Editing a minibinder against a cyanobacterial surface-adhesin protein E-like domain

A site built from a strand, a helix and neighbouring loops poses a mixed chemical problem. Hydrophobic side chains lie among polar side chains and backbone groups, and a binder has to cover that surface while making up for the hydrogen bonds to water that it displaces. The target here was a surface-adhesin protein E-like domain-containing protein from Cyanophyceae, and the binder was a 65-residue minibinder. All structures and binding effects described here were computed, and none was measured.

Target sequence: MLQRLYRIVPLPFITLILVSGLEPVSAEETLIDAQCQLYPPINVTANCSVASFIDPAKVEIYNDDRKFWRRVDYYRRGSDRNQITRSLLYENVDCIERKIATLRTIDYSRTGQYSQIKPLKFILPEQQTGAQKNIVSFVCNLQ

Starting binder sequence: MITLNSDGTVQAEGFTAKQWRQLARHLKRALERIGAADVFIDNVVSRLRENAEEAEAEEAEDDDE

Here is the predicted structure of the unmutated complex.
């Protein structure tokens, strides 16, 4: 006769919680993607290295195109004050072909900011990272 | 150690099907509490549930073969 110990096993992870550092800085912004490690297995604060946010209210809609700023926060530890801690990316998504391009970036460190205008290069769906797929789906499903 | 990668994959060593499903529930609740995008939550949860199905199938395979 098999034991029914599964029903007695406590749910130790129900009280488990939270990912400090992934909370939106502003209530208007939505977390789109993050890269994190969890230590120890489940009942802990996540140790995230990067997270992306979009404010859906500021997504510009042009027929089938979406243009928006995406904020990327880097949770870096260390003494180098010149390392990038935040980037703003101005992106264009074509919702028909579901392709995405970065048009401009602004990178921030403790010591300054640096702006670049990027050559137009669309990344097709089959070449997109998981984060890019999340971004395309999010902005194309906006009402 | 559990690693959530930017391509949507999740890596962990030696989890059972039950452990994968518990992780999926806990992460879903945590991400919902902070207001993460539904597409992100769904992708993470779906990947974790796939890992659970793989672990469950592996257990059944040992019994028949």
């Amino acid at each position: 006769m098999l034991q029914r110990l599964y029903r007695i096993v406590p749910l130790p992870f129900i009280t488990l919680i939270l990912v400090s550092g992934l909370e939106p800085v502003s209530a208007e912004e939505t977390l789109i993607d993050a890269q994190c490690q969890l230590y120890p297995p489940i009942n802990v604060t996540a140790n995230c290295s990067v997270a992306s946010f979009i404010d859906p209210a500021k997504v510009e809609i042009y027929n089938d195109d979406r243009k928006f700023w995406r904020r990327v926060d880097y949770y870096r530890r260390g003494s180098d004050r010149n390392q990038i801690t935040r980037s703003l990316l101005y992106e264009n998504v074509d919702c028909i072909e579901r392709k995405i391009a970065t048009l401009r970036t602004i990178d921030y460190s403790r010591t300054g900011q640096y702006s670049q205008i990027k050559p137009l290069k669309f990344i097709l769906p089959e070449q997109q990272t998981g984060a890019q797929k999340n971004i395309v789906s999010f902005v194309c499903n906006l009402q | 150690m559990i690693t959530l990668n930017s391509d949507g994959t999740v890596q962990a060593e030696g989890f059972t099907a039950k452990q994968w499903r518990q992780l999926a529930r806990h992460l879903k609740r945590a991400l919902e509490r902070i207001g993460a995008a539904d597409v992100f939550i769904d992708n993470v949860v779906s990947r974790l549930r796939e890992n659970a199905e793989e672990a469950e199938a592996e257990e059944a395979e040992d019994d028949d073969e």

Each mutant was made from the best design so far, called the reference, and every edit was in the binder. The starting design, which could not be placed on the target with confidence, was the initial reference.

The first mutant, A36K+F40V, put a lysine in the loop between the binder's helices and a valine in its second helix. Neither Ala36 nor Phe40 had contacts that could be assigned. The mutant was a poorer predicted binder and was dropped. It had no reliable pose either, and the effect of the added charge could not be separated from that of the lost ring.

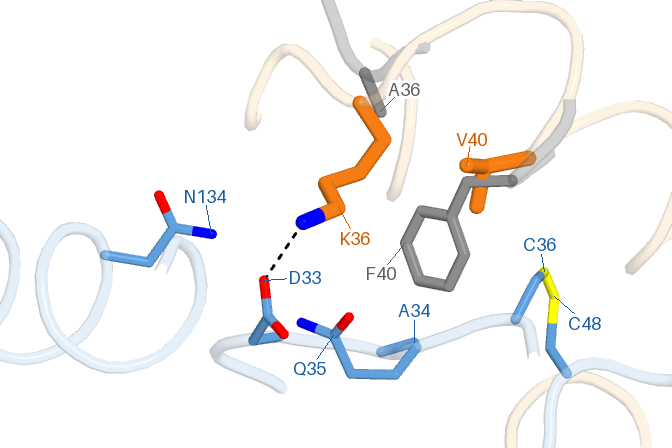
A36K+F40V near target Asp33, Ala34, Gln35 and Asn134, with the old binder laid onto the new pose, old side chains in gray, new ones in orange and target residues in blue. Throughout, dashed lines are the polar contacts of just the one model drawn; the text goes by what most predictions agree on, which may be fewer bonds.

V39W replaced Val39, a second-helix residue with no known partners, with the largest aromatic side chain. Predicted binding was poorer than for the reference. The binder's placement remained uncertain, so no contact explained the loss.

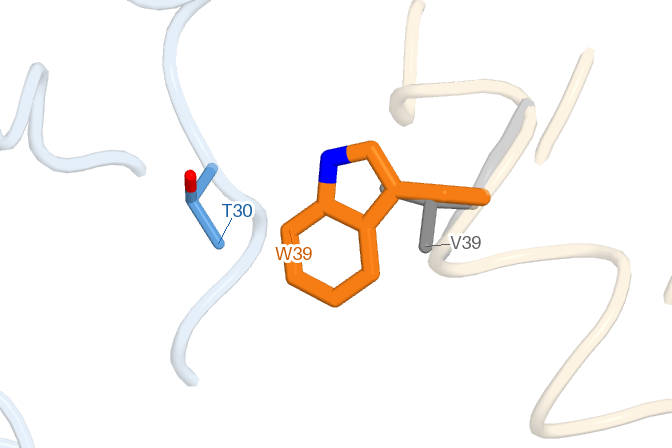
V39W beside target Thr30, with the old binder laid onto the new pose.

V39Q exchanged the same valine for a flexible, polar glutamine. This gave a poorer predicted binder, again without a dependable pose. Glutamine generally suits a helix better than valine does, so helix preference was unlikely to be the cause.

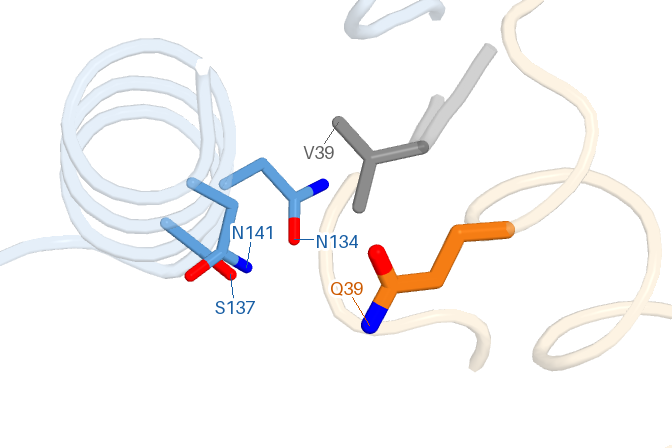
V39Q with target Asn134, Ser137 and Asn141.

H26F+V39D placed a phenylalanine in the first helix and a negative charge in the second, at positions with no established contacts. The pair made a poorer predicted binder with no settled position. Every replacement of Val39 had now accompanied a loss, which suggested that a compact hydrophobic residue suited it, although H26F could have contributed here.

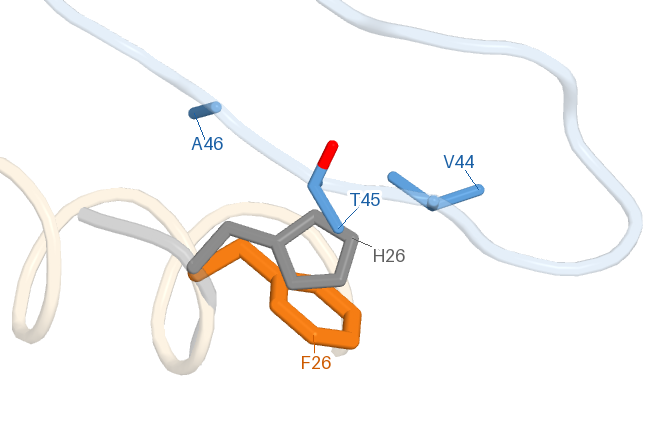
H26F near target Val44, Thr45 and Ala46, with the old binder laid onto the new pose.

I2P changed Ile2 in the binder's first strand, whose partners were likewise unknown, to proline. Predicted binding was about the same, and the starting design stayed the reference. Pro2 made no consistent contact with the target. Proline usually disrupts strand pairing, but a design with no defined interface may have had little to lose.

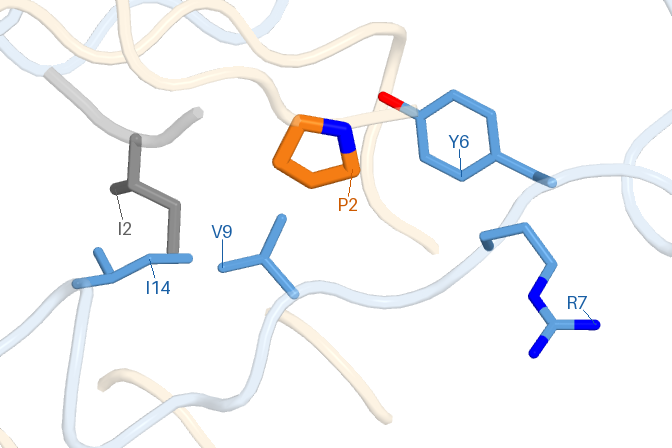
I2P with target Tyr6, Arg7, Val9 and Ile14, the old binder laid onto the new pose.

A12G+I34L removed the methyl group of Ala12 in a loop and moved the side-chain branch of Ile34 in the first helix. Neither old residue had assignable contacts. This mutant was a far better predicted binder and became the reference. It adopted a defined pose, with its first strand hydrogen bonded to the backbone of target Cys36 and Leu38, and its Phe40 resting against target residues 31 to 34. Yet neither Gly12 nor Leu34 touched the target consistently, so the benefit was probably indirect. Glycine allows backbone angles that are difficult for alanine, and leucine favors a helix more than isoleucine does. Either could have helped the fold, and neither edit was tested alone.

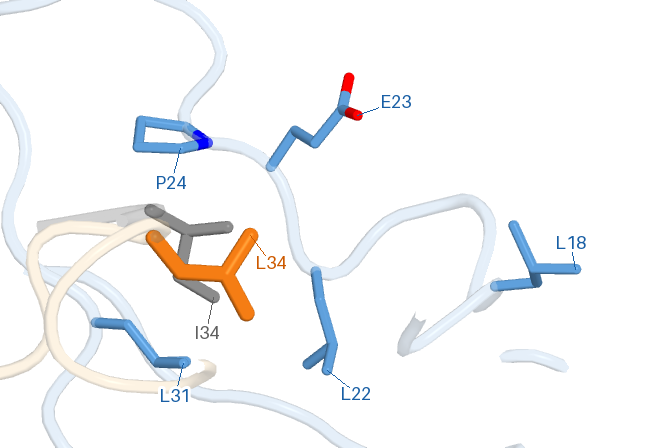
I34L with target Leu18, Leu22, Glu23, Pro24 and Leu31.

L4F+F40L altered both parts of that interface. Binder Leu4 had formed a backbone hydrogen bond with target Cys36 and leaned on Leu38, while binder Phe40 had covered target Leu31, Ile32, Asp33 and Ala34. The result was a far poorer predicted binder, and the defined pose disappeared. A ring may have been too bulky at position 4, or leucine too small at position 40. The amino acid composition had not changed at all, which showed how much the placement of hydrophobic groups mattered.

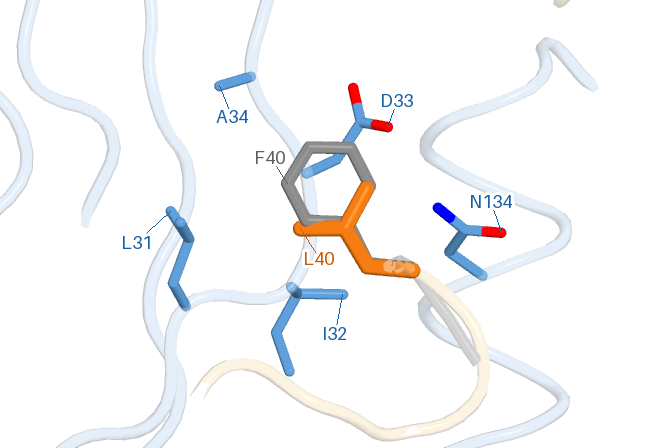
F40L with target Leu31, Ile32, Asp33, Ala34 and Asn134.

T3N+A37W edited the first strand and the loop between the helices. Thr3 had only grazed target Cys36 and Gln37, whereas Ala37 had made a backbone hydrogen bond with target Leu31 and sat against Ile32 and Phe138. The mutant came out a poorer predicted binder. Asn3 touched as lightly as threonine had, and Trp37 kept the alanine's contacts while also reaching target Asn134 and Ser137. However, binder Val39 lost those same partners, and binder Phe40 lost target Leu31. The indole probably crowded out its neighbours, though a cost from T3N could not be excluded.

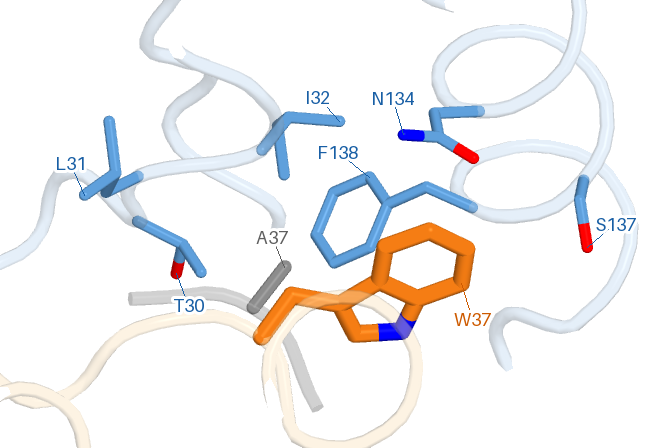
A37W among target Leu31, Ile32, Asn134, Ser137 and Phe138.

H26V replaced a first-helix histidine that had just brushed target Val44. Predicted binding hardly moved, and the edit was not kept. Val26 had no lasting target contact, while binder Leu34 picked up target Val19. The histidine's light touch appeared to be worth little.

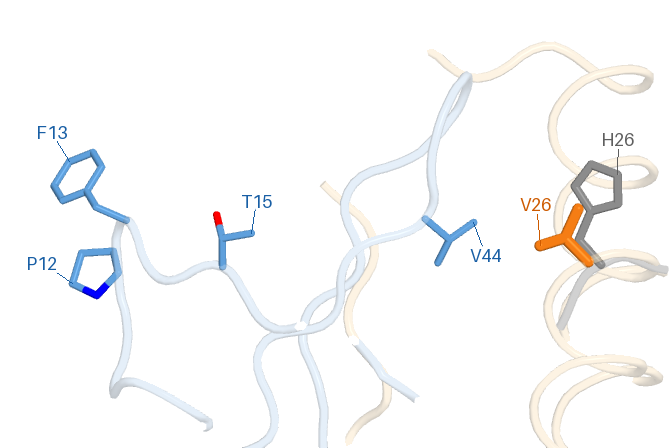
H26V with target Pro12, Phe13, Thr15 and Val44.

G8S added a small polar side chain to the second strand, where Gly8 had made marginal contact with target Gly130. The mutant was neither a better nor a poorer predicted binder, so the reference stood. Ser8 found no regular partner, but the pose shifted. Binder Asn5 met target Gln35, Ser6 hydrogen bonded to target Asp33, and Asp7 reached target Thr129. In exchange, binder Ile2, Leu4 and Ser6 lost their packing against target Pro40, Leu38 and Gln35, respectively. The gains and losses seem to have cancelled.

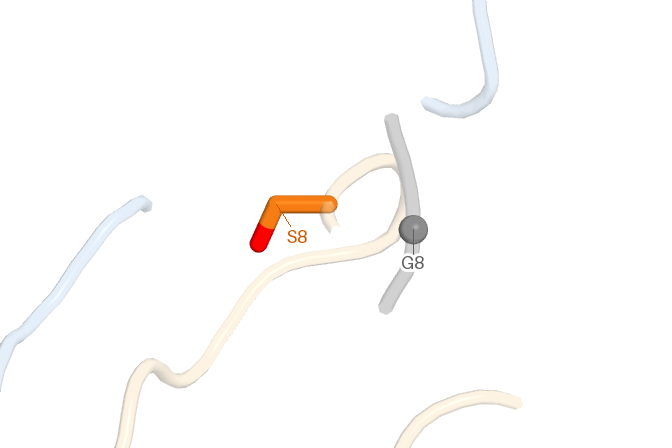
G8S, with the old binder laid onto the new pose and no target residue near enough to draw.

I2V shortened Ile2 by one carbon. The isoleucine had paired with the backbone of target Leu38 and lain against both Leu38 and Pro40. A better predicted binder resulted, and it became the reference. Val2 kept the hydrogen bond and the contact with target Pro40, though not the packing against Leu38, and binder Leu34 gained target Glu23. Valine retains the beta-branching that suits a strand, and its smaller size may have let the binder settle more comfortably. The contacts alone did not clearly explain the gain.

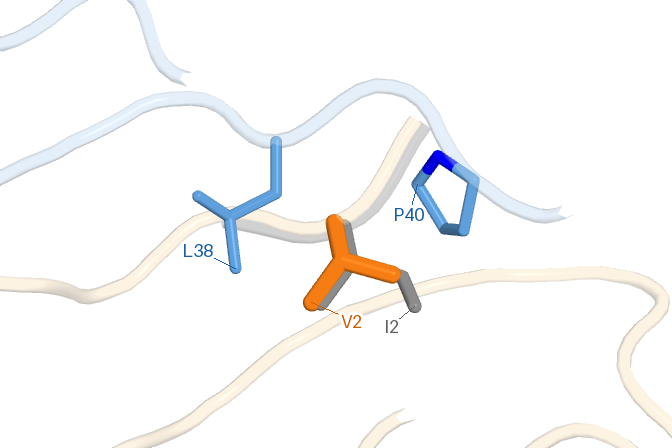
I2V beside target Leu38 and Pro40.

L34A cut back the first-helix leucine, which by now lay against target Leu22 and Glu23. That made the design a poorer predicted binder. Ala34 no longer held any target residue. Since alanine is an excellent helix former, lost packing was a likelier cause than a weakened helix.

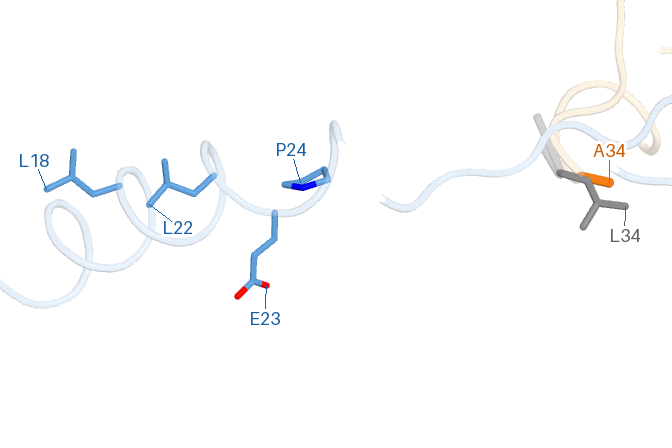
L34A with target Leu18, Leu22, Glu23 and Pro24.

F40K put a lysine in place of the ring that spanned target Leu31 through Ala34. Predicted binding was far poorer, and the binder could no longer be placed reliably. This single edit isolated the importance of Phe40. A flexible chain probably could not reproduce the ring's broad surface, and burying its charge would have been costly.

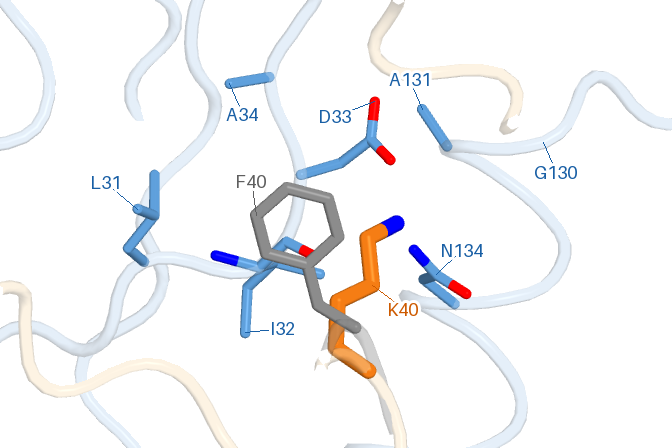
F40K laid onto the earlier design's pose, with target Leu31 to Ala34, Gly130, Ala131 and Asn134.

L31A+R33K changed two residues in the first helix. The binder's Leu31 had made only glancing contact with the target's own Leu31, and binder Arg33 had no consistent partner. The mutant proved a far poorer predicted binder, with no trustworthy pose. Such slight contacts did not account for so large a loss. One plausible reading was that the leucine supported the binder's core and so held the interface in shape, but L31A was never tested alone.

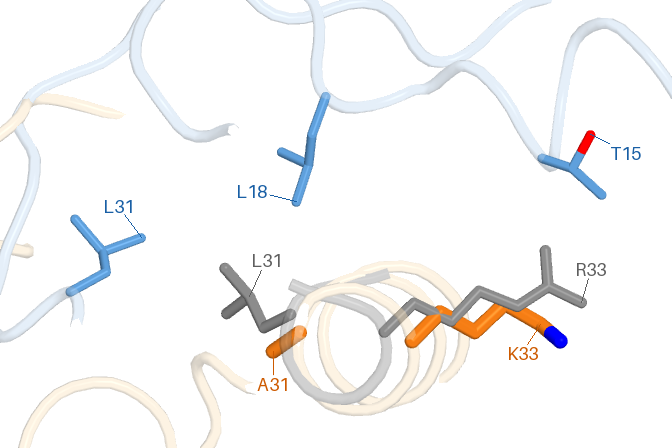
L31A+R33K laid onto the earlier design's pose, near target Thr15, Leu18 and Leu31.

F40R substituted arginine, with its flat, charged end group, for the phenylalanine lying across target residues 31 to 34. It was a far poorer predicted binder and lost the defined pose. Although target Asp33 was close by, neither arginine nor lysine could stand in for the ring. This patch apparently called for nonpolar coverage more than for a complementary charge.

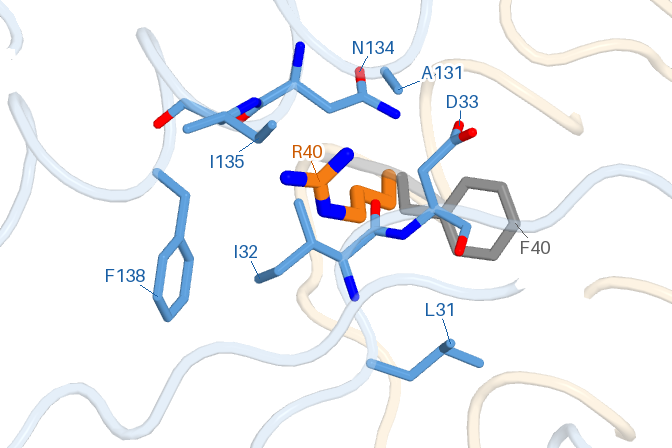
F40R laid onto the earlier design's pose, with target Leu31, Ile32, Asp33, Asn134, Ile135 and Phe138.

R33T removed the charge of binder Arg33, which had not engaged the target in any steady way. The prediction was essentially unchanged, and the reference was retained. Thr33 also stayed clear of the target, and binder Leu34 lost its contact with target Glu23. Tolerance of this fairly drastic swap suggested that L31A, more than the mild R33K, had caused the earlier collapse.

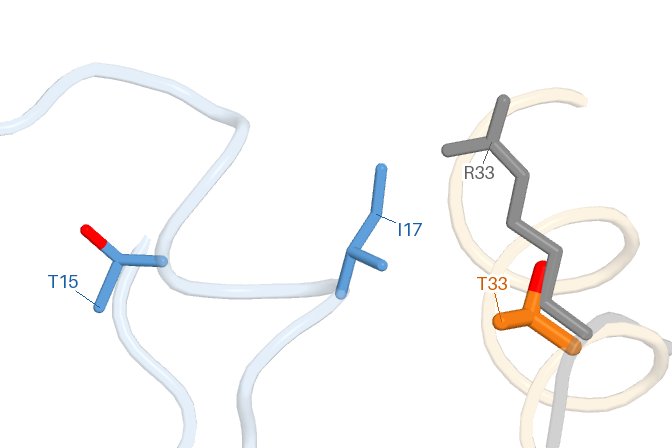
R33T near target Thr15 and Ile17.

L34Q introduced a polar amide of roughly leucine's size where Leu34 had met target Leu22 and Glu23. The mutant was a poorer predicted binder. Gln34 lay against target Leu18 instead. Elsewhere, binder Phe15 and Leu23 gained target Pro41, and binder His26 hydrogen bonded to the backbone of target Ile42, but binder Val2 and Phe15 both lost target Pro40. Together with L34A, this implied that position 34 needed both reach and hydrophobic character, and that the new contacts were no adequate substitute.

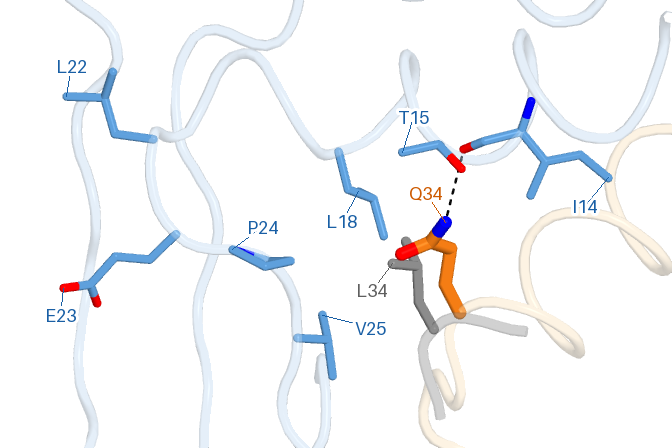
L34Q with target Leu18, Leu22, Glu23, Pro24 and Val25.

F15Y added a hydroxyl to Phe15, a loop residue whose ring had rested on target Pro40. This produced a better predicted binder, which took over as the reference. Tyr15 stayed on the proline, and binder Leu34 gained target Val19. Aromatic rings stack well against proline, and tyrosine may have done so more favorably while offering a polar edge to water. No new hydrogen bond to the target appeared, so that explanation remained tentative.

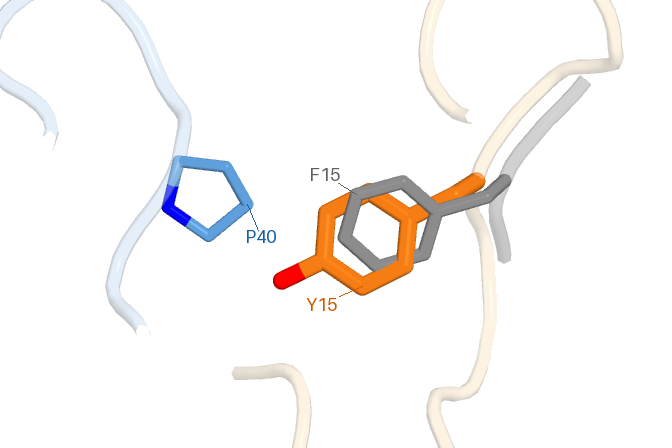
F15Y beside target Pro40.

V2W placed tryptophan in the first strand. In the current reference, Val2 had hydrogen bonded to the backbone of target Leu38 and touched both Leu38 and Pro40. The outcome was a far poorer predicted binder. Trp2 kept all of this and added target Pro41, and binder Ser6 gained a backbone hydrogen bond with target Ala131. However, binder Tyr15 came off target Pro40, Leu23 off target Leu38 and Ser6 off target Gln35. The large ring probably displaced neighbours that had fitted better, consistent with valine having outperformed isoleucine here.

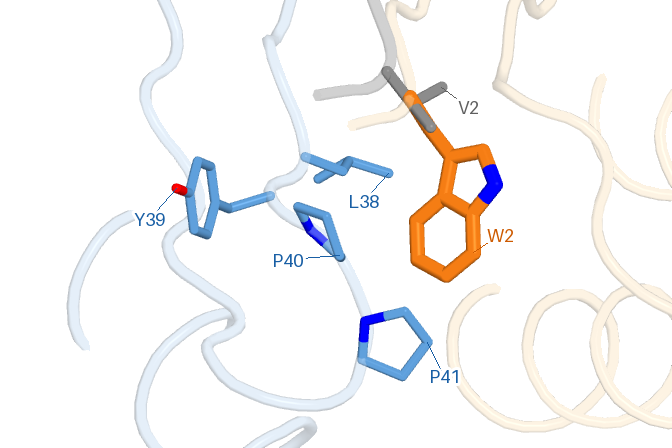
V2W with target Leu38, Tyr39, Pro40 and Pro41.

The best design overall carried I2V+A12G+F15Y+I34L. It was a far better predicted binder than the starting design, and its interface was modelled with confidence.

Final binder sequence: MVTLNSDGTVQGEGYTAKQWRQLARHLKRALERLGAADVFIDNVVSRLRENAEEAEAEEAEDDDE

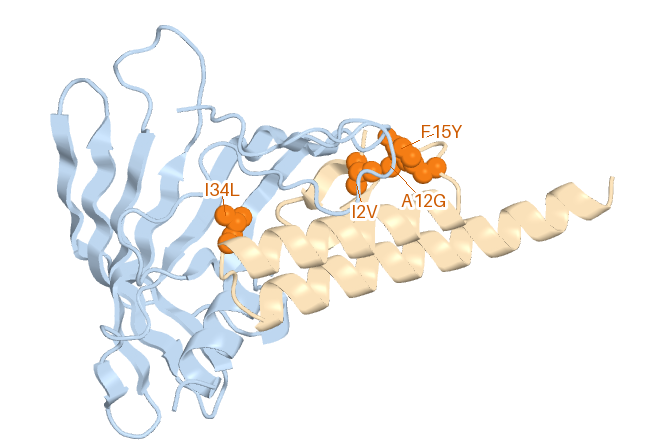
The whole final complex, with the target in pale blue, the binder in pale orange and the side chains that differ from the start as orange spheres.

Against this target, the predictions favored a binder that paired with the exposed backbone and packed closely around it. Binder Val2, Leu4 and Ala37 made backbone hydrogen bonds with target Leu38, Cys36 and Leu31, respectively. Around target Leu38 and Pro40, the preferred arrangement was a small beta-branched residue at binder position 2 and tyrosine at 15, supported by Leu23. Target residues 31 to 34 were best covered by phenylalanine at binder position 40, and target Val19 and Leu22 by leucine at 34, which had arrived together with glycine at 12. Along the target helix, binder Ala37 met Phe138 and binder Val39 met Asn134 and Ser137, while the unedited binder residues Ser6 and Asn43 hydrogen bonded to Gly130 and Asn134.

The predictions disfavored a positive charge at binder position 40, a short or polar side chain at 34, and tryptophan at 2. Paired edits also cautioned, less directly, against bulk at 37 and against trimming the binder's Leu31, whereas positions 8, 26 and 33 tolerated the single edits tried. On the whole, the predictions favored side chains that left their neighbours' packing intact over larger ones that reached more of the target.